The chemical problem at this site is that a binder has to deal with mixed surfaces: a greasy helical stretch, and a patch of strands and loops where aromatic rings sit among polar and charged groups. Covering hydrocarbon usually pays, while burying a polar group costs energy unless it finds a partner. The target is a putative lipid-binding hydrolase from Chitinophaga, and the binder is a 73-residue helical minibinder. Every structure and binding outcome here comes from a model, and none has been measured.

Target sequence: MITIMHKRYLTGILMAAAFVFSFSSCKKELPVVGNTAVVKMAGTWWVTMSLNGAPQLAGKHAKINTFNATADDGKELWIQDTGDLGFGFQSKANVNLADLTFTATNAKDVNSAATVTITAGKVFTGQGKSKGGHVTDSIYMELQISSNPGNKYVVSGILRTKFDEDDY

Starting binder: SDKEFHKALKIAFKNAGISENKFEWAYDMLAQFPKAYKAIKKIMKGMDPNSKKAMQLAKAILKALQEYSKANN

Predicted structure:
Amino acid sequence: MITIMHKRYLTGILMAAAFVFSFSSCKKELPVVGNTAVVKMAGTWWVTMSLNGAPQLAGKHAKINTFNATADDGKELWIQDTGDLGFGFQSKANVNLADLTFTATNAKDVNSAATVTITAGKVFTGQGKSKGGHVTDSIYMELQISSNPGNKYVVSGILRTKFDEDDY
Amino acid sequence: SDKEFHKALKIAFKNAGISENKFEWAYDMLAQFPKAYKAIKKIMKGMDPNSKKAMQLAKAILKALQEYSKANN
């Protein structure tokens, strides 16, 4: 926790931190809001990343998150890498709920001046198998970040389950 | 209402110098925590969104959500 303690922020930081910690559930993952238009595409995903067929990150699994956008109209979804993929991007993608696909074209990153492009994004309901052998969903996308021009990463994996043995 | 809360919080974030993109992210992140969302909505209901207190709250919300996101990834 970064503690920059200006007098005017102390009460606000304590209130916000207490509320967020109170609602952080058991698994230290972003909770899925179950009554949203994009619930079938929301969650925490264990993924790997490759570039031209070559494993990135030494083949290690990374976590990414997807979650509901404000409009809740079934047309937008947040895609979040908080650091495990190495980019730290958070950007909105366009969603087609009829086929569970998503795309982004030069979408603004919240954390930087970079833009995010996602092609071939898709969620496959029930098509993933967890580390421990449980049926789960799978995800696929092709990712380009403007700070790494010319590189098109394949990112794919499975929806994180509730089982501890399934975590990487 | 949720629309009134969104508008008031947007004003507070704007006055705090926080970009619209960061506001939209923060609002949507906060919405993932229904109890925290409701509590902050209740606090904002009686607050002038142009006040220094609203601006301070906006900054604190953003910082808390960013810290949470880093710590839980």

The starting binder has no reliably predicted docking position. Each variant is built on the current lead and compared with it. Mutations are always in the binder, and target residues are labeled as such.

The model says N21L, in helix 2, strengthens the interface. The binder now has a credible pose, with L21 resting against target K108 and V110. Leucine plausibly suits this spot better than a polar amide, since both valine and the stem of lysine offer hydrocarbon to cover. This variant becomes the current lead.

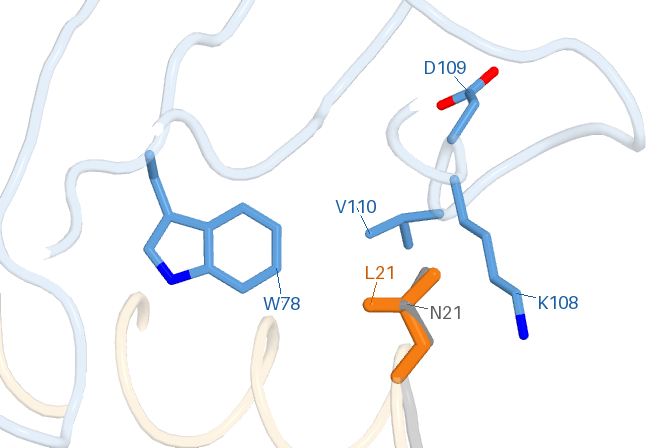
N21L near target W78, K108, D109 and V110, with the old side chain in gray, the new one in orange and target residues in blue. Here and below, any dashes link polar atoms that lie close in one sampled model; a bond that most other predictions lack is treated as absent in the text.

Basically, S69V in helix 4 pushes predicted binding far upward. The serine only grazes target Q80, T82 and Q90, whereas valine sits against T82, likely a good match for threonine's methyl group. The binder also repositions: Q32 reaches target P31, M29 and F33 leave target L30, and A39 leaves target F19. Some of the gain may come from that rearrangement. S69V is carried forward.

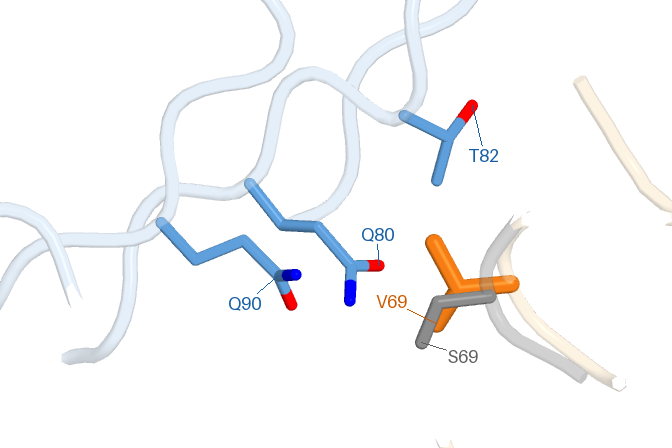
S69V beside target Q80, T82 and Q90.

Carrying L21M/Y68F, the binder forms a predicted interaction much weaker than that of the current lead. Methionine still covers target K108 and V110. In helix 4, Y68 touches target S25, but F68 finds no lasting partner, and Q32 also loses target P31. The missing hydroxyl or methionine's greater flexibility could be responsible, and the pair cannot tell us which. Neither is kept.

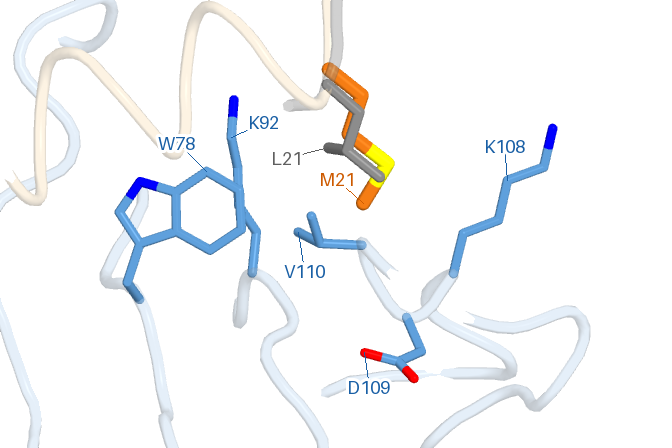
L21M with target W78, K92, K108, D109 and V110.

I61V, in helix 4, is roughly binding-neutral in the prediction. Isoleucine has no persistent target contact and valine merely brushes target F19, so removing a methyl group probably changes little at the interface. The current lead stays.

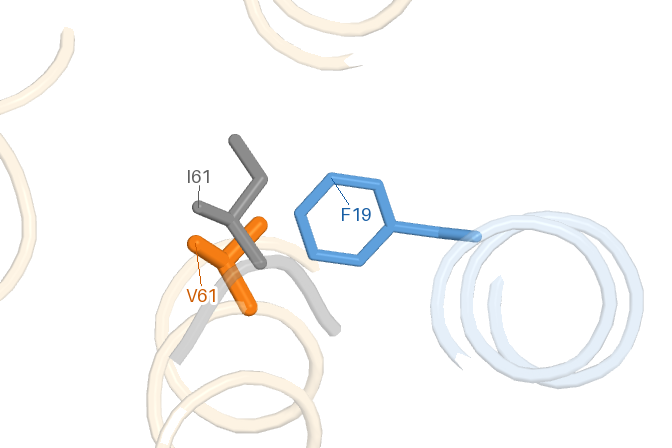
I61V near target F19.

Following H6Y/L65A, the complex shows improved predicted binding. In helix 1, H6 has no stable contact, while the larger tyrosine ring reaches target T70. In helix 4, shrinking L65 to alanine gives up contact with target F21. Elsewhere, E24 gains target A71, and hydrogen bonds disappear between W25 and target Q90 and between N73 and the target G83 backbone. The new ring contact may help, or the smaller residue may let the helices settle differently. Credit belongs to the pair, and both join the current lead.

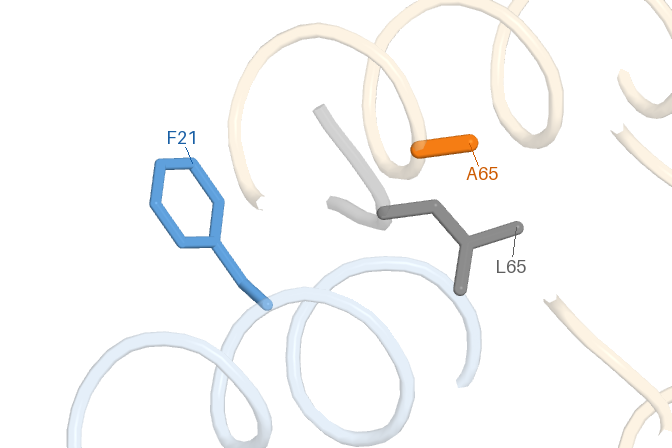
L65A next to target F21.

What is modeled next is I61V on this updated background, and it appears to leave binding essentially unaffected. Neither side chain holds on to the target, which again suggests that position 61 contributes little directly. Isoleucine is retained.

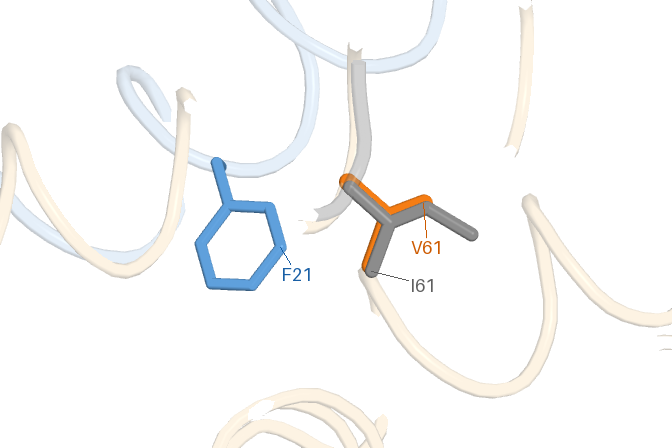
I61V near target F21.

The model says D28E, in helix 2, greatly weakens the interface. Aspartate nestles among target F67, A69, T70 and W78, hydrogen bonding to the W78 side chain and to both the side chain and backbone of T70. Glutamate keeps these neighbors and adds target N68, but loses the bonds to W78 and the T70 backbone.

Nearby, E24, Y27 and M29 lose target A71, T70 and F67, respectively, and new contacts from Q66 to target N111 and N73 to target G83 do not compensate. The charge is unchanged, so the likely problem is geometry: an extra methylene puts the carboxylate out of register with its donors. D28 stays.

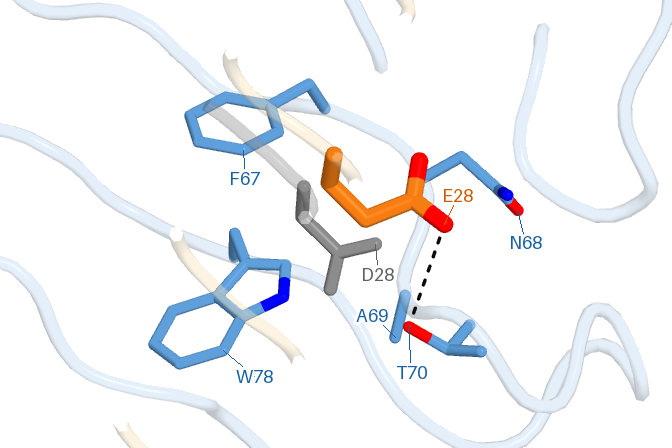
D28E among target F67, N68, A69, T70 and W78.

Basically, A64I in helix 4 pushes predicted binding nowhere much. Alanine touches target V20, isoleucine touches target A17 instead, and the hydrogen bond from W25 to target Q90 returns. This looks like an even trade of hydrophobic contacts along the target helix, and it is not adopted.

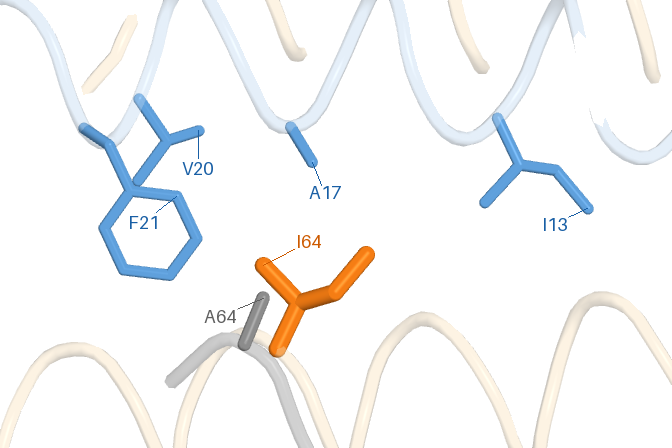
A64I facing target I13, A17, V20 and F21.

Carrying Q56K/Q66M, both in helix 4, the binder forms a predicted interaction that about matches that of the current lead. Position 56 stays clear of the target with either residue. Q66 hydrogen bonds to target N111, which methionine only skims. That bond seems dispensable, perhaps because water can satisfy the amides about as well. The current lead is unchanged.

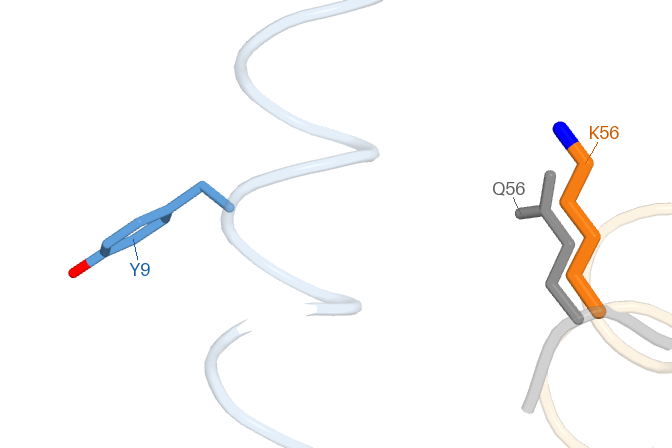
Q56K near target Y9.

V69Y is a predicted loss for binding. Valine lies against target T82 and Q90. Tyrosine keeps both, adds target Q80 and G88, and hydrogen bonds to Q90 and the backbones of target D81 and G88, while Q66 loses its bond to target N111. The richer contacts do not explain the decline. Fitting a large ring and stripping water from polar groups may cost more than they return, so valine stays.

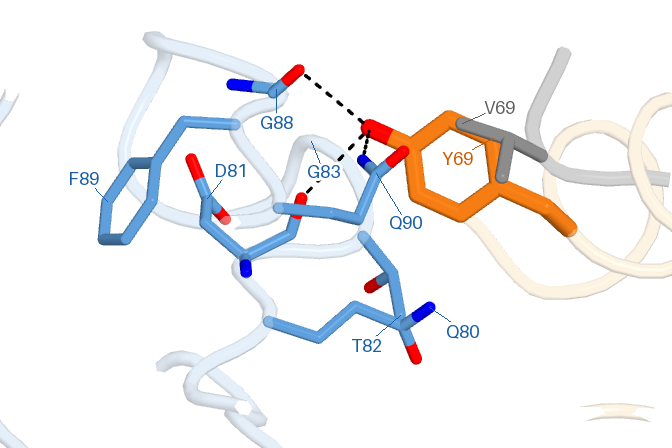
V69Y with target Q80, D81, T82, G83, G88, F89 and Q90.

Following W25S in helix 2, the complex shows severely impaired predicted binding. The indole spans target W78, Q90 and V110, while serine retains only W78 and V110 and offers them far less surface. The binder shifts, and although V69 gains target G88, K22 loses target V110, E24 loses target A71 and Y27 loses target T70. The big ring apparently seats this whole stretch of helix. The mutation is dropped.

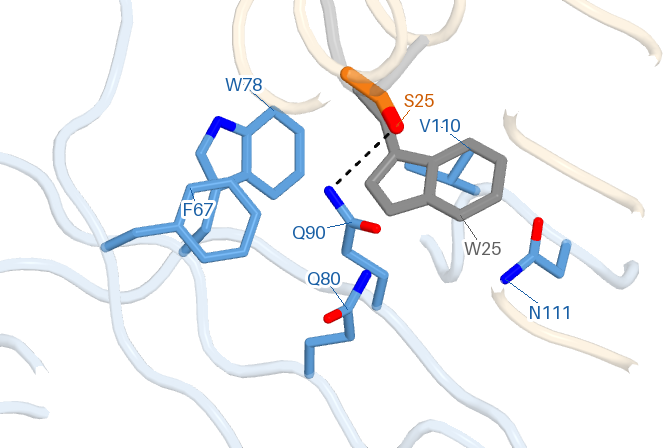
W25S with target F67, W78, Q80, Q90, V110 and N111.

What is modeled in this case is E24D/E67M, and it appears to impair binding heavily. In helix 2, aspartate preserves the salt bridge that E24 makes with target K92 but no longer reaches target A71. In helix 4, methionine loses the contact E67 has with target F21, and the overall pose moves. Either mutation could be at fault, and keeping the salt bridge is evidently not enough. Both are discarded.

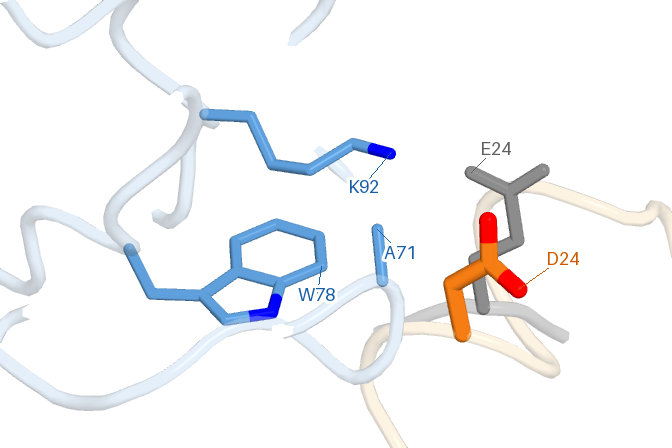
E24D beside target A71, W78 and K92.

The model says I40V, in helix 3, leaves the interface about as strong as before. Isoleucine touches target A16 and the shorter valine falls out of reach, so that small contact probably adds little. The current lead keeps I40.

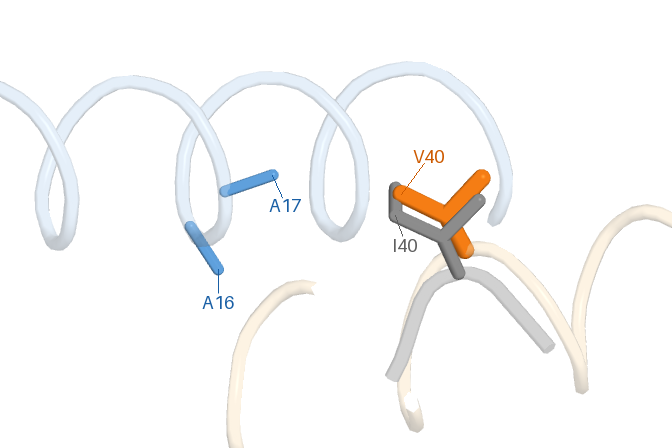
I40V near target A16 and A17.

Basically, E24Q/K53R moves predicted binding neither up nor down to any real degree. Glutamine keeps target A71 and replaces the salt bridge to target K92 with a hydrogen bond. In helix 4, arginine preserves the lysine's contact with target Y9, adds a hydrogen bond to it and reaches target L10. Together with the aspartate variant, this hints that length matters more than charge at position 24, although R53 could be masking a loss. The pair is not taken forward.

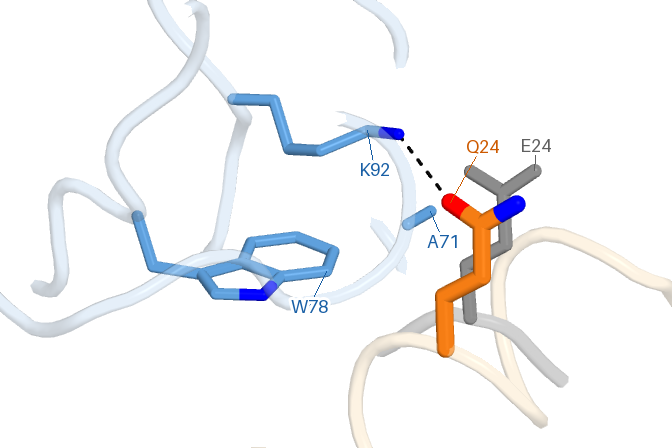
E24Q beside target A71, W78 and K92.

Carrying Y68F/V69I, the binder is predicted to interact far more weakly than the current lead does. The ring at 68 moves from target S24 to L30, and isoleucine keeps target T82 but swaps Q90 for Q80. W25 and Q32 gain hydrogen bonds to target Q90 and N68, while E24, D28 and Q66 lose target A71, F67 and N111, respectively. Both variants containing Y68F fare badly, which casts suspicion on it without isolating it, and extra bulk at 69 may also hurt. Neither mutation is kept.

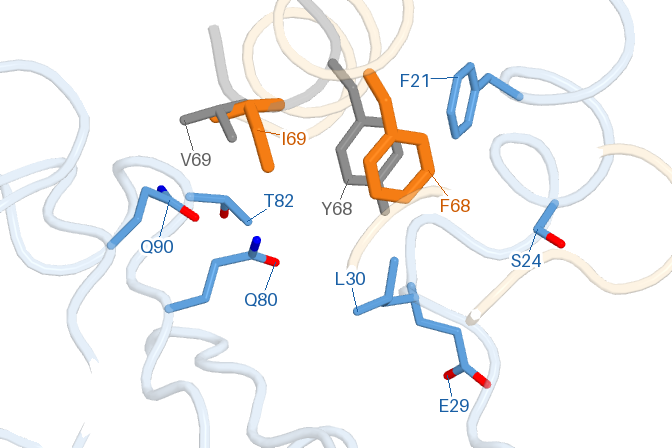
Y68F/V69I with target F21, S24, E29, L30, Q80, T82 and Q90.

L21V/Q32R, both in helix 2, is a large predicted loss for binding. Where leucine covers target K108 and V110, valine only grazes them and target W78. Arginine keeps the glutamine's contact with target F67, adds target P31 and makes a backbone-to-backbone hydrogen bond with target V32. W25 regains its bond to target Q90, but E24 loses target A71 and Q66 loses target N111. Valine's short reach and poorer fit to a helix are plausible causes, though arginine cannot be cleared. The current lead stands.

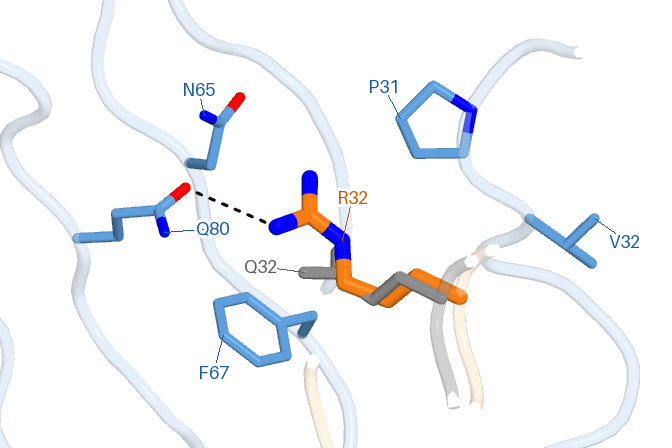
Q32R with target P31, V32, N65, F67 and Q80.

Following L21W/Q56M, predicted binding is greatly impaired. The model can no longer place the binder with confidence, so there are no new contacts to interpret. Since L21 sits against target K108 and V110 while Q56 has no steady partner, an oversized ring at 21 is the likelier cause, though it is not tested alone. Both mutations are dropped.

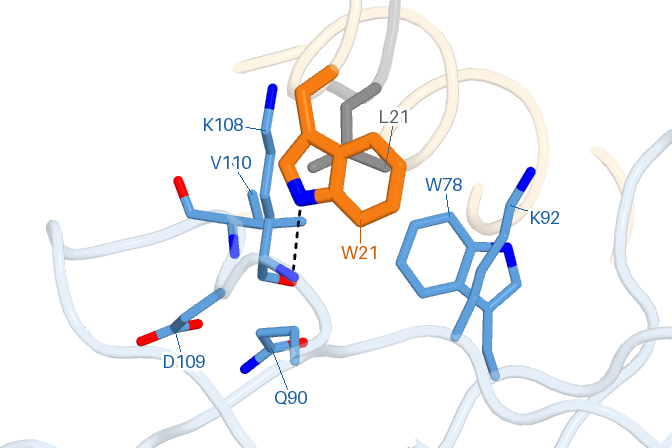
L21W with target W78, Q90, K92, K108, D109 and V110.

What is modeled here is A36I, in helix 3, and it appears to leave binding about the same. Alanine touches target V20 and F23, whereas isoleucine touches V20 and A17, and Y68 picks up target F21. The greasy target helix seems to accept the added bulk without rewarding it, so alanine stays.

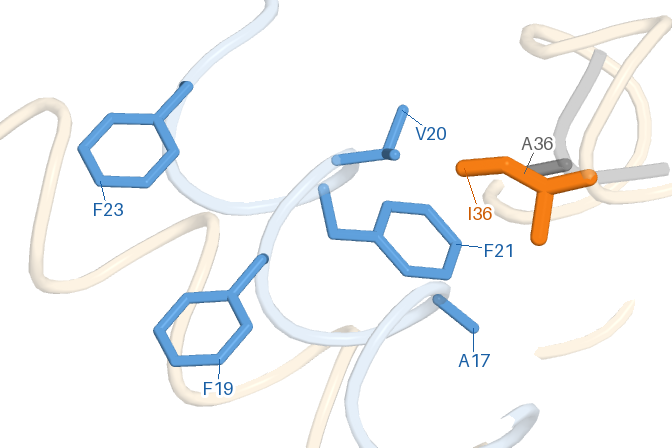
A36I facing target A17, F19, V20, F21 and F23.

The best design overall is therefore H6Y/N21L/L65A/S69V, which has a confidently modeled interface and far better predicted binding than the start.

Final binder: SDKEFYKALKIAFKNAGISELKFEWAYDMLAQFPKAYKAIKKIMKGMDPNSKKAMQLAKAILKAAQEYVKANN

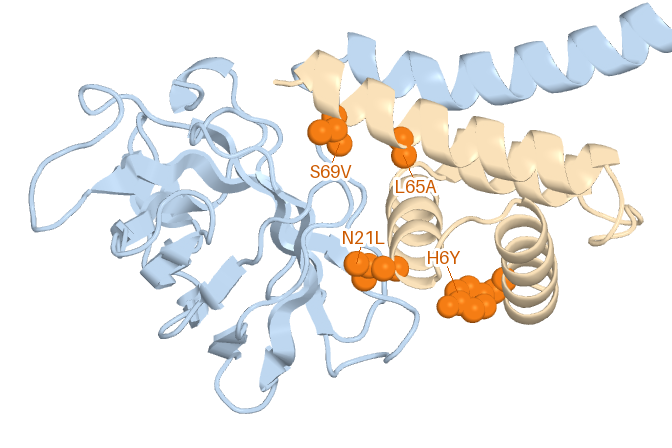
The whole final complex, with the target in pale blue, the binder in pale orange and the side chains that differ from the start as orange spheres.

For this target, the predictions favor an interface anchored by binder helix 2. They call for a medium-sized aliphatic side chain, leucine, at 21 over target K108 and V110; a broad aromatic one, tryptophan, at 25 against target W78, Q90 and V110; and a short carboxylate at 28 to hydrogen bond with target T70 and W78. Position 24 appears to suit a polar residue long enough to reach both target A71 and K92, with its charge possibly optional.

On helix 4, they favor a compact hydrophobic valine at 69 against target T82, and retaining Y68 is the prudent choice. Y6, over target T70, and A65 are supported only as a pair. Positions 36, 40, 61 and 64, near the greasy target helix, tolerate the aliphatic swaps tried but show no predicted gain from them.

The predictions argue against lengthening D28, shrinking W25 or putting a large ring at 69, and, less directly, against replacing L21 or shortening E24. They also caution against choosing a mutation just because it adds contacts, since at this site side chains of the right size and reach fare better in the model than ones that simply touch more of the target.